Design review of an antibody Fv against a Frankia alni UPF0437 protein

The target was the UPF0437 protein encoded in the nifX-nifW intergenic region of Frankia alni.

Target sequence: MTPEPPAPDTASRDAENLDAAAAQQRLRKLHSKATRLKLDLHDLAEDLPIGWEGLLDVARRTYDAYAEIALLEGLAEKETSR

The site covered two helical stretches, Thr35 to Asp47 and Glu53 to Arg61, and the nonpolar loop between them, Leu48 to Gly51. The helices presented many acidic side chains, interspersed with hydrophobic ones and flanked by Arg36 and Arg61.

Starting Fv: VH: QVQLVQSGAEVKKPGSSVKVSCKASGYTFITPTSSWVRQAPGQGLEYLGIIRISYGWTNYNEKFKGRVTITADKSTSTAYMELSSLRSEDTAVYYCARKVYDLSGDFPGKLVWGQGTMVTVSS VL: DVVMTQSPLSLPVTLGQPASISCRSSQSLVKLDGINRLYWFQQRPGQSPRRLIYKGSNRDSGVPDRFSGSGSGTDFTLKISRVEAEDVGVYYCMQGYTLPSTFGQGTKLEIK

Here is the predicted structure of the unmutated complex.
């Protein structure tokens, strides 16, 4: 009788790998989105006062995108720092 | 390196509608807005409206407000202008113009124009 | 709507000589930020328009330095220091101060 069956850690490790890949894919999407929002914010600023009604919305979306990027990049640095 | 390619020329009857497409192509570009301008034969330029693509904000020239609709499809990088209830005086070349940035987001962006779409409205 | 008035409407010029195009708006195009919301476009025969100058005096990328924009408020000028054959076409000013954006009537530049 084998006392050491395949550990749940094998399944956990596979899930961890999928989570890391998903985080990297999310990060790539966020960088693309953040770049578009940054340019939208800049372009809107050039046209002010025209379009001022959208300023806070674009600014909030831009902030949220970069906040999530910072979070995800912090996690990625922990995984790759060594 | 971004090119704007518009849909082909159209001949329309009065009272019908036309929808002109404007597809942006090229690598590493970002186009936050799409503006539309027309030019009747031998005449000057006339502004129709604009869309800010990321959140769908639009503004239309009040002269056309009831007849112009501007939309965009982010997945195909294509903007559209639809003009309804066509009249003979709507005969014109219709242009799209879009601000284009590369991936670095260099400022100011370039303003790129499509080749124009001739719309002829006749009985 | 803001009315944009160009003069002259027709501008024959000898090659190598300067040209000057005036644009006047029915109201000031500057806000308290000091930015003039005035733009210049060139349309060569059979071609789409091309922006030359943005915000009164800034040349777009790739626009030769013989083109310059000046003026403030309601009075603006596009100058070409030495006209070349490729400069033939129609020039439009446009205001981006309030919607709808509006264009001048155009100035047709031709070589005499």
């Amino acid at each position: 009788m084998t006392p050491e069956p395949p550990a749940p850690d094998t399944a956990s490790r596979d899930a961890e790998n999928l989570d890391a890949a998903a985080a990297q894919q999310r990060l790539r999407k966020l960088h693309s989105k953040a770049t578009r929002l940054k340019l939208d914010l800049h372009d809107l600023a050039e046209d002010l006062p025209i379009g001022w009604e959208g300023l806070l919305d674009v600014a909030r979306r831009t902030y949220d995108a970069y906040a999530e990027i910072a979070l995800l990049e912090g996690l990625a640095e922990k995984e790759t720092s060594r | 390196q971004v090119q704007l390619v518009q849909s082909g020329a159209e001949v329309k009857k009065p009272g019908s509608s036309v929808k002109v497409s404007c597809k942006a192509s090229g690598y590493t570009f970002i186009t936050p807005t799409s503006s539309w301008v027309r030019q009747a034969p031998g005449q000057g330029l006339e502004y129709l409206g604009i869309i800010r693509i990321s959140y769908g904000w639009t503004n239309y020239n009040e002269k056309f407000k009831g007849r112009v609709t501007i939309t965009a499809d982010k997945s195909t990088s294509t903007a559209y202008m639809e003009l309804s209830s066509l009249r003979s005086e709507d005969t014109a070349v219709y242009y799209c113009a879009r601000k284009v940035y590369d991936l670095s987001g260099d400022f100011p962006g370039k303003l790129v124009w499509g080749q124009g779409t001739m719309v002829t409205v006749s009985s | 709507d803001v009315v944009m008035t160009q003069s002259p409407l027709s501008l024959p010029v000898t090659l190598g000589q300067p040209a000057s195009i005036s644009c006047r708006s029915s109201q000031s195009l500057v806000k308290l930020d000091g930015i003039n919301r005035l733009y210049w476009f060139q349309q060569r025969p059979g071609q789409s328009p091309r922006r030359l100058i943005y915000k009164g005096s800034n040349r777009d990328s790739g626009v030769p330095d013989r083109f310059s924009g000046s003026g403030s408020g309601t009075d603006f000028t596009l100058k070409i220091s030495r006209v070349e054959a490729e400069d033939v076409g129609v020039y439009y000013c446009m205001q981006g101060y309030t919607l709808p954006s509006t264009f001048g009537q155009g100035t047709k530049l031709e070589i005499k």

Binder residues carry the prefix H: or L: for the heavy or light chain and are numbered sequentially along each; target residues have no prefix. All structures, and every gain, loss or tie in binding, were computed rather than measured. Each trial was compared with the parent sequence, the best design up to that point. The starting Fv could not be placed reliably on the target, so its contacts were unknown.

Trial 1 made H:R52V + L:L99Q, replacing a CDR-H2 arginine and a CDR-L3 leucine. It ranked worse than the parent sequence. The variant had lost a positive charge and a hydrophobic side chain, but its placement was too uncertain to show which mattered.

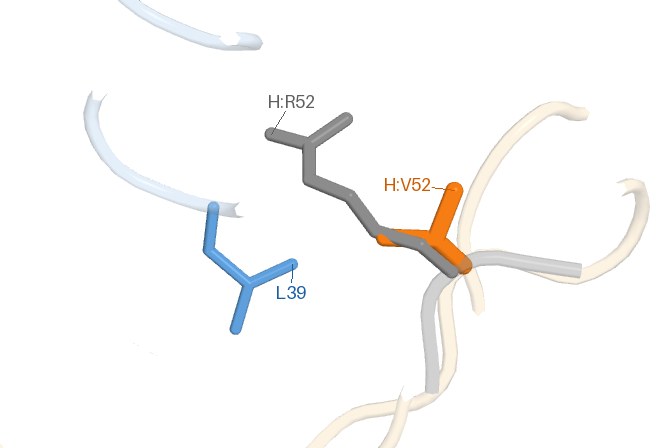
H:R52V near target Leu39, with the old binder laid onto the new pose, the old side chain in gray, the new one in orange and the target in blue. Here and below, any dashes link polar atoms that lie close in one sampled model; some don't hold up in repeat predictions, and the text doesn't count them.

Trial 2, H:R52L + H:Y101V, put aliphatic residues in place of the same arginine and a CDR-H3 tyrosine. Predicted binding was weaker. No dependable pose emerged, though neither new side chain could have offered a hydrogen bond to an acidic surface.

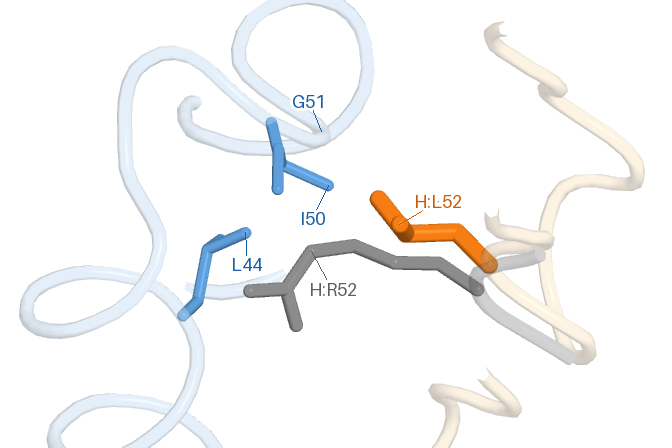
H:R52L with target Leu44, Ile50 and Gly51, the old binder laid onto the new pose.

In trial 3, H:P32Y + H:Y101L exchanged a rigid CDR-H1 proline for a large aromatic and the CDR-H3 tyrosine for leucine. The pair ranked worse. With the contacts unresolved, altered loop shape and loss of the tyrosine were both plausible causes.

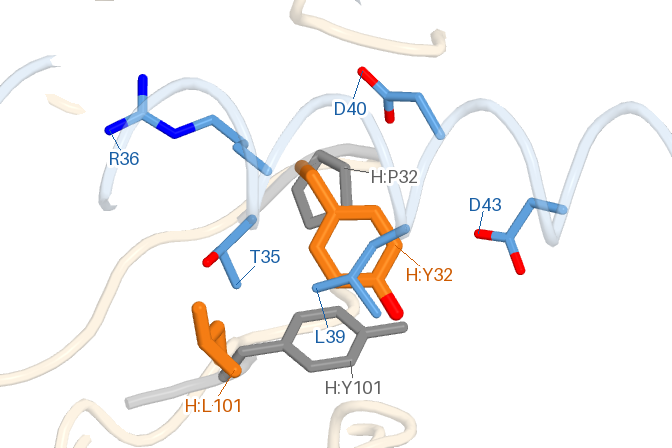
H:P32Y and H:Y101L with target Thr35, Arg36, Leu39, Asp40 and Asp43, the old binder overlaid on the new pose.

Trial 4 added positive charge to CDR-H1 through H:P32K + H:T33R. The ranking was about the same and the pose remained uncertain. Extra charge here was apparently not enough, even against an acidic site.

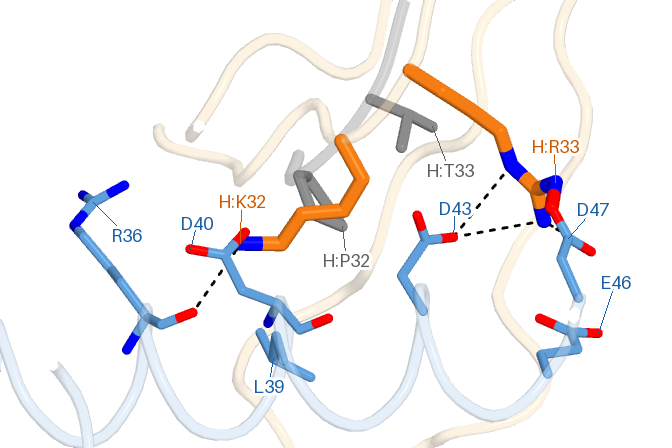
H:P32K and H:T33R with target Arg36, Leu39, Asp40, Asp43, Glu46 and Asp47.

Trial 5, H:R52W + H:Y101M, gave the arginine and tyrosine positions sizeable hydrophobic side chains. Predicted binding weakened, with no trustworthy structure to explain it. Bulk did not seem to substitute for the original chemistry.

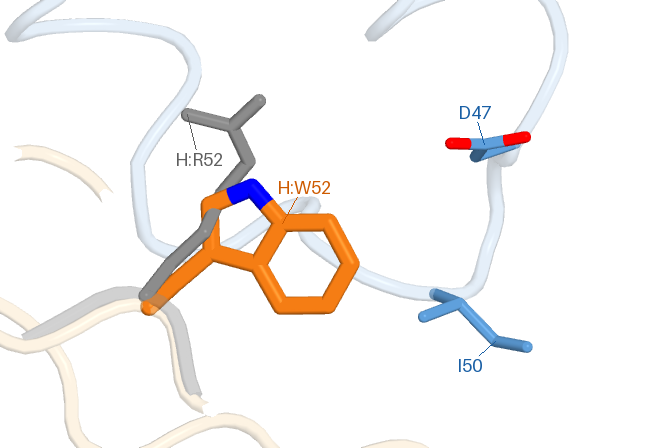
H:R52W with target Asp47 and Ile50, the old binder overlaid on the new pose.

Trial 6 combined H:T33H + H:F107N, enlarging a CDR-H1 threonine and swapping a CDR-H3 phenylalanine for a small amide. It ranked level with the parent sequence, and its placement was still unsettled.

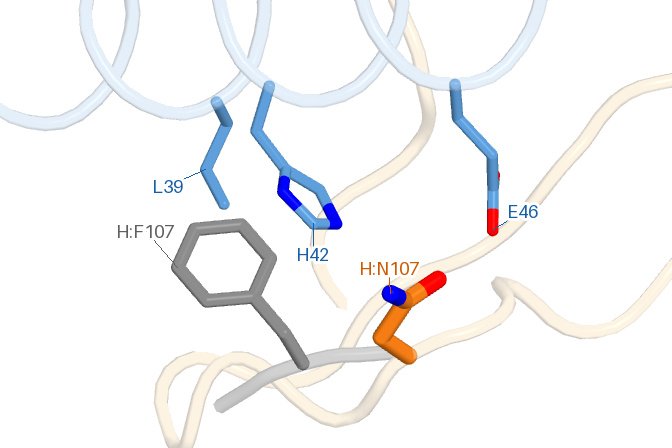
H:F107N with target Leu39, His42 and Glu46.

In trial 7, H:I30L + L:Y97V reshaped an aliphatic side chain in CDR-H1 and removed an aromatic ring from CDR-L3. Predicted binding hardly moved. Both mutations seemed tolerated, although no contacts could be assigned.

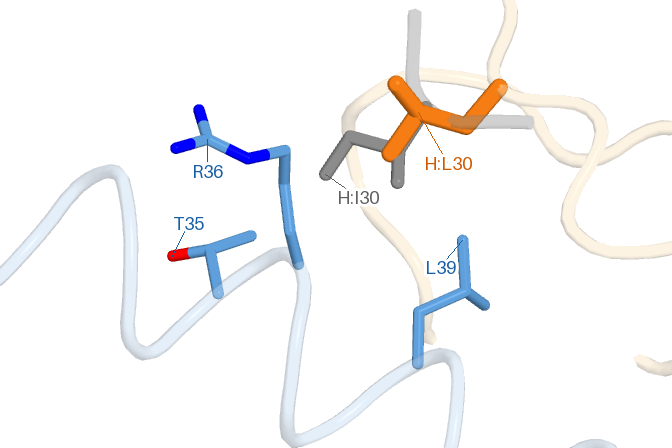
H:I30L with target Thr35, Arg36 and Leu39.

Trial 8, H:I30W + H:R52N + H:S54Y, brought aromatics into CDR-H1 and CDR-H2 and replaced the arginine with a neutral amide. It probably ranked worse, and again gave no reliable pose. Every variant lacking H:Arg52 had now trended downward, suggesting a role for it, although it was never changed alone. The starting Fv remained the parent sequence.

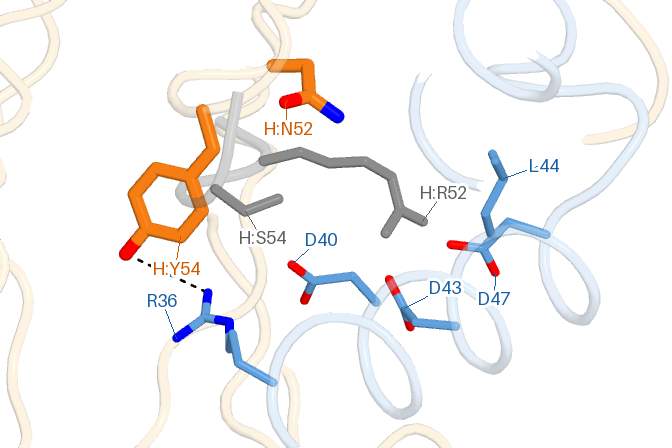
H:R52N and H:S54Y with target Arg36, Asp40, Asp43, Leu44 and Asp47.

Trial 9, H:Y55T + H:F107P + L:I35T, put smaller residues at positions in CDR-H2, CDR-H3 and CDR-L1 whose contacts were unknown. It ranked far better and became the parent sequence. The Fv now had a defined pose, with H:Thr55 against Asp57, H:Pro107 against His42 and L:Thr35 making no consistent contact. Threonine may have fitted the helix more easily than tyrosine, and proline may have stiffened CDR-H3, but the trial could not apportion the gain.

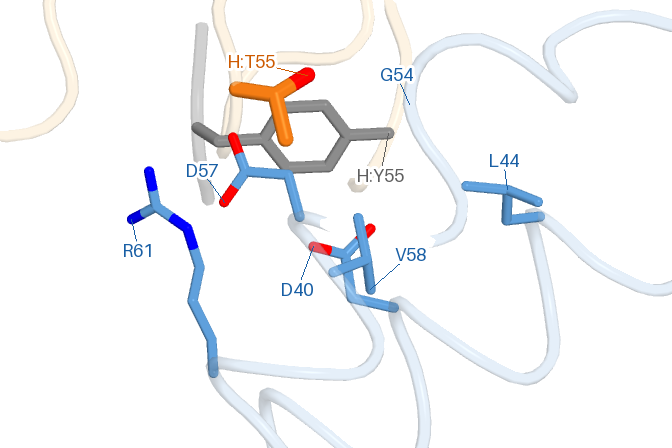
H:Y55T with target Asp40, Leu44, Gly54, Asp57, Val58 and Arg61.

Trial 10 made H:D106S + L:G56A, at CDR-H3 and CDR-L2 positions with no lasting hold on the target. Predicted binding was essentially unchanged, and the pair was not kept. Neither new residue engaged the target. Hydrogen bonds appeared elsewhere, from the H:Ser54 backbone to Arg61 and from L:Arg37 to the Glu46 backbone, without evident benefit.

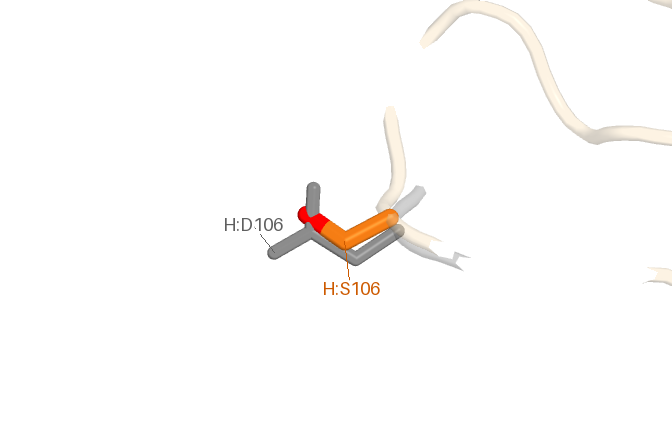
H:D106S, with no target residue close enough to be drawn.

Trial 11 was H:K99N + L:K31Y. H:Lys99 in CDR-H3 had formed a salt bridge with Asp43, and L:Lys31 in CDR-L1 had rested on Pro49. The variant ranked about the same, leaving the parent sequence in place. H:Asn99 hydrogen-bonded to Asp43, while L:Tyr31 covered Leu48 as well as Pro49. Either a neutral donor was enough for Asp43, or the broader packing offset the lost charge.

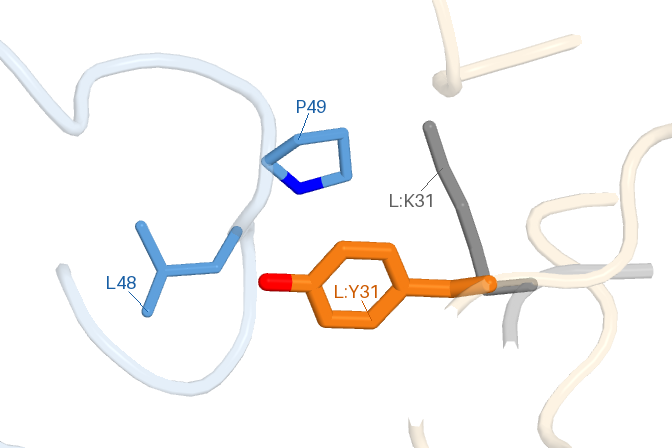
L:K31Y with target Leu48 and Pro49.

Trial 12 introduced H:W57Y + H:Y101M. H:Trp57 in CDR-H2 had lain over Gly51, and H:Tyr101 had packed against Leu39, His42 and Asp43 while hydrogen-bonding to Asp43. Predicted binding was weaker. H:Met101 still met Leu39 and Asp43 but lost His42 and the hydrogen bond. H:Tyr57 moved to Glu53 and Gly54, bonding to the Glu53 backbone, and elsewhere the H:Pro32 contact with Asp40 and the H:Leu103 contact with Arg36 disappeared. A need for both ring and hydroxyl at H:Tyr101 would fit the earlier valine, leucine and methionine variants too, though each carried another mutation.

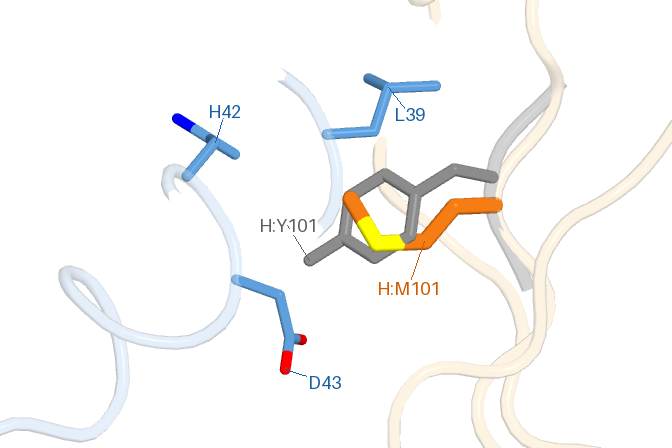
H:Y101M with target Leu39, His42 and Asp43.

In trial 13, H:T55Y + H:W57Y replaced the threonine touching Asp57 and the tryptophan over Gly51. This ranked far worse. H:Tyr55 spread across Asp57, Val58 and Arg61, and H:Tyr57 reached Ile50, Gly51 and Glu53, hydrogen-bonding to the last. H:Arg52 gained a salt bridge with Asp47, but H:Ile30 left Leu39 and H:Pro32 left Asp40. The new CDR-H2 contacts may have come at the cost of tilting CDR-H1 away from its helix.

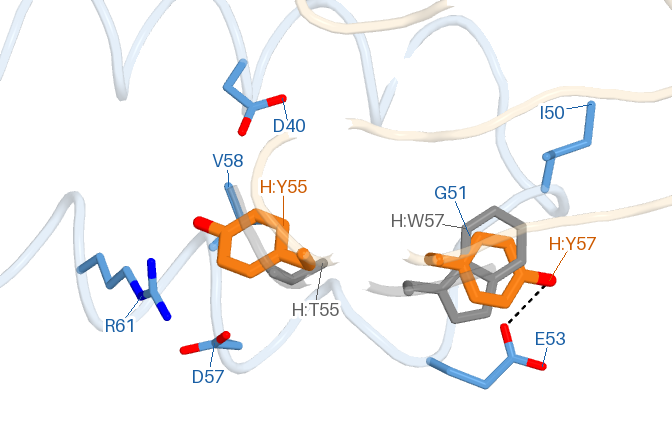
H:T55Y and H:W57Y with target Asp40, Ile50, Gly51, Glu53, Asp57, Val58 and Arg61.

Trial 14 tested H:I30M + L:K55R. H:Ile30 had sat against Arg36 and Leu39, while L:Lys55 in CDR-L2 had held Glu46 through a salt bridge and a hydrogen bond to its backbone. Predicted binding stayed much as it was, and neither mutation was retained. Both replacements preserved those interactions, with methionine also reaching Asp40 and arginine lying along Glu46, while H:Pro107 lost His42. Similar chemistry apparently did similar work.

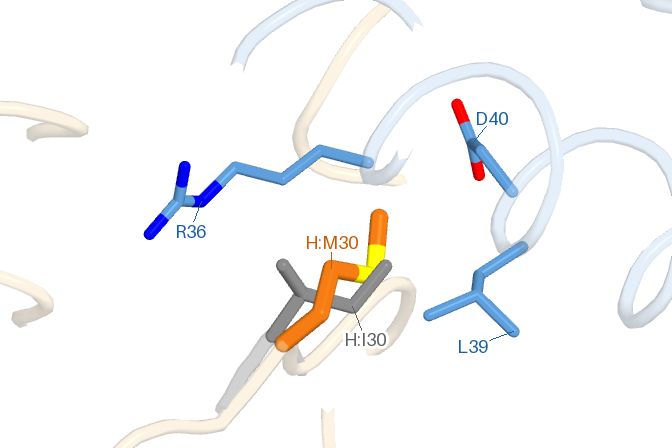
H:I30M with target Arg36, Leu39 and Asp40.

Trial 15, H:T55Y + H:P107G, changed the residues resting on Asp57 and His42, respectively. Predicted binding was far weaker. H:Tyr55 lay against Gly54 and Val58, and H:Gly107 had no stable partner. As in trial 13, H:Arg52 gained Asp47 while H:Ile30 and H:Pro32 lost Leu39 and Asp40. The repeated shift implicated the shared tyrosine, which the starting Fv had also carried, although glycine may have added to the loss by loosening CDR-H3.

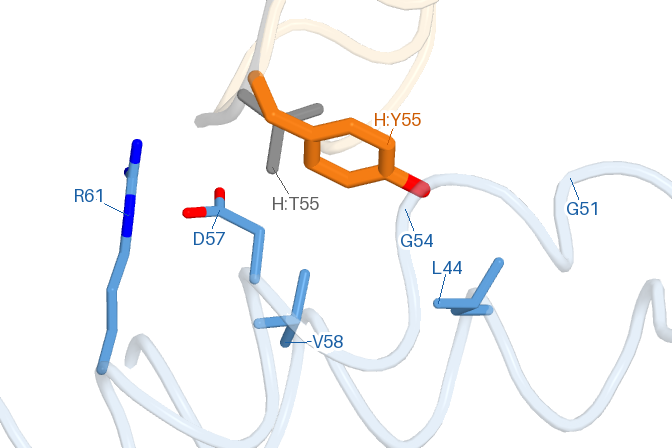
H:T55Y with target Leu44, Gly51, Gly54, Asp57, Val58 and Arg61.

Trial 16 made H:T28N + H:D106S, at CDR-H1 and CDR-H3 positions lacking persistent target contacts. It ranked slightly better and was carried forward. The new residues also stayed out of the interface, so contacts did not explain the gain. Shedding negative charge might have helped against an acidic target, but H:D106S had brought no improvement with a different partner in trial 10.

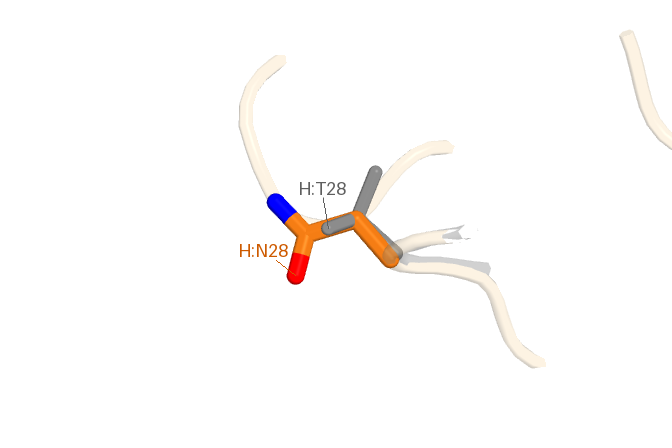
H:T28N, with no target residue near enough to be shown.

Trial 17 made L:R37A + L:S101L. L:Arg37 in CDR-L1 had hydrogen-bonded to the Leu48 backbone, whereas L:Ser101 in CDR-L3 had no regular contact. Predicted binding was stronger, and both mutations joined the parent sequence. L:Ala37 did not engage the target, and L:Leu101 only grazed Ile50. However, L:Lys31 traded its packing on Pro49 for hydrogen bonds to the Glu46 and Leu48 backbones, while H:Thr55 gained Arg61 and H:Arg52 lost packing against Asp43. Removing the arginine may have freed room for the lysine, or leucine may have adjusted the neighboring loops; the two effects were not separated.

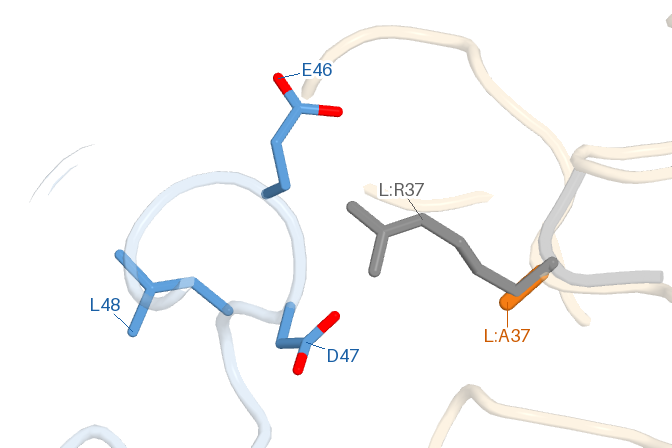
L:R37A with target Glu46, Asp47 and Leu48.

The best design overall came from trial 17 and carried H:T28N + H:Y55T + H:D106S + H:F107P + L:I35T + L:R37A + L:S101L. It ranked far better than the start, and its interface was predicted with moderate confidence.

Final Fv: VH: QVQLVQSGAEVKKPGSSVKVSCKASGYNFITPTSSWVRQAPGQGLEYLGIIRISTGWTNYNEKFKGRVTITADKSTSTAYMELSSLRSEDTAVYYCARKVYDLSGSPPGKLVWGQGTMVTVSS VL: DVVMTQSPLSLPVTLGQPASISCRSSQSLVKLDGTNALYWFQQRPGQSPRRLIYKGSNRDSGVPDRFSGSGSGTDFTLKISRVEAEDVGVYYCMQGYTLPLTFGQGTKLEIK

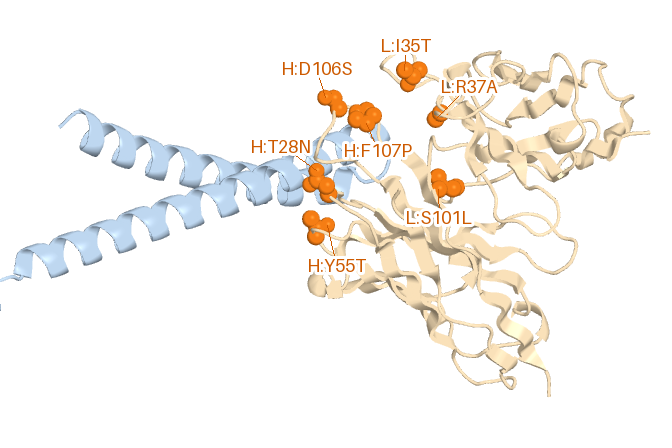
The whole final complex, with the target in pale blue, the binder in pale orange and side chains that differ from the start as orange spheres.

The predictions favored well-placed positive charges and hydrogen-bond donors along the target's acidic helix. H:Arg52 formed salt bridges with Asp40 and Asp43, bonded to the Asp40 backbone and lay against Leu44. H:Lys99 paired with Asp43 and Asp47, L:Lys55 paired with Glu46, and H:Ser54 hydrogen-bonded to Asp40 and, through its backbone, to Arg61. Beside them, the preferred residue was an aromatic donor, H:Tyr101, covering Leu39 and His42 while bonding to Asp43.

Around this polar center, the models favored nonpolar packing: H:Ile30 on Arg36 and Leu39, H:Pro32 on Asp40 and Asp43, H:Leu103 on Arg36, H:Trp57 on Gly51 and L:Leu99 on Ile50. They also preferred compact H:Thr55 against Asp57 and Arg61, and L:Ala37 together with L:Leu101, with L:Lys31 bonding to the target backbone. H:Pro107 accompanied the largest gain, although its His42 contact was absent from the final model. Paired mutations suggested tolerance for H:Met30, H:Asn99, L:Tyr31 and L:Arg55. Framework H:Lys74 remained near the like-charged Arg61, a possible repulsion that went untested.

The predictions argued against replacing H:Arg52 with a neutral residue, H:Tyr101 with an aliphatic one or H:Trp57 with tyrosine, and most strongly against restoring tyrosine at H:Thr55, with each warning resting on combined mutations. Extra CDR-H2 contacts were disfavored when they came with a loss of CDR-H1 packing on Leu39 and Asp40.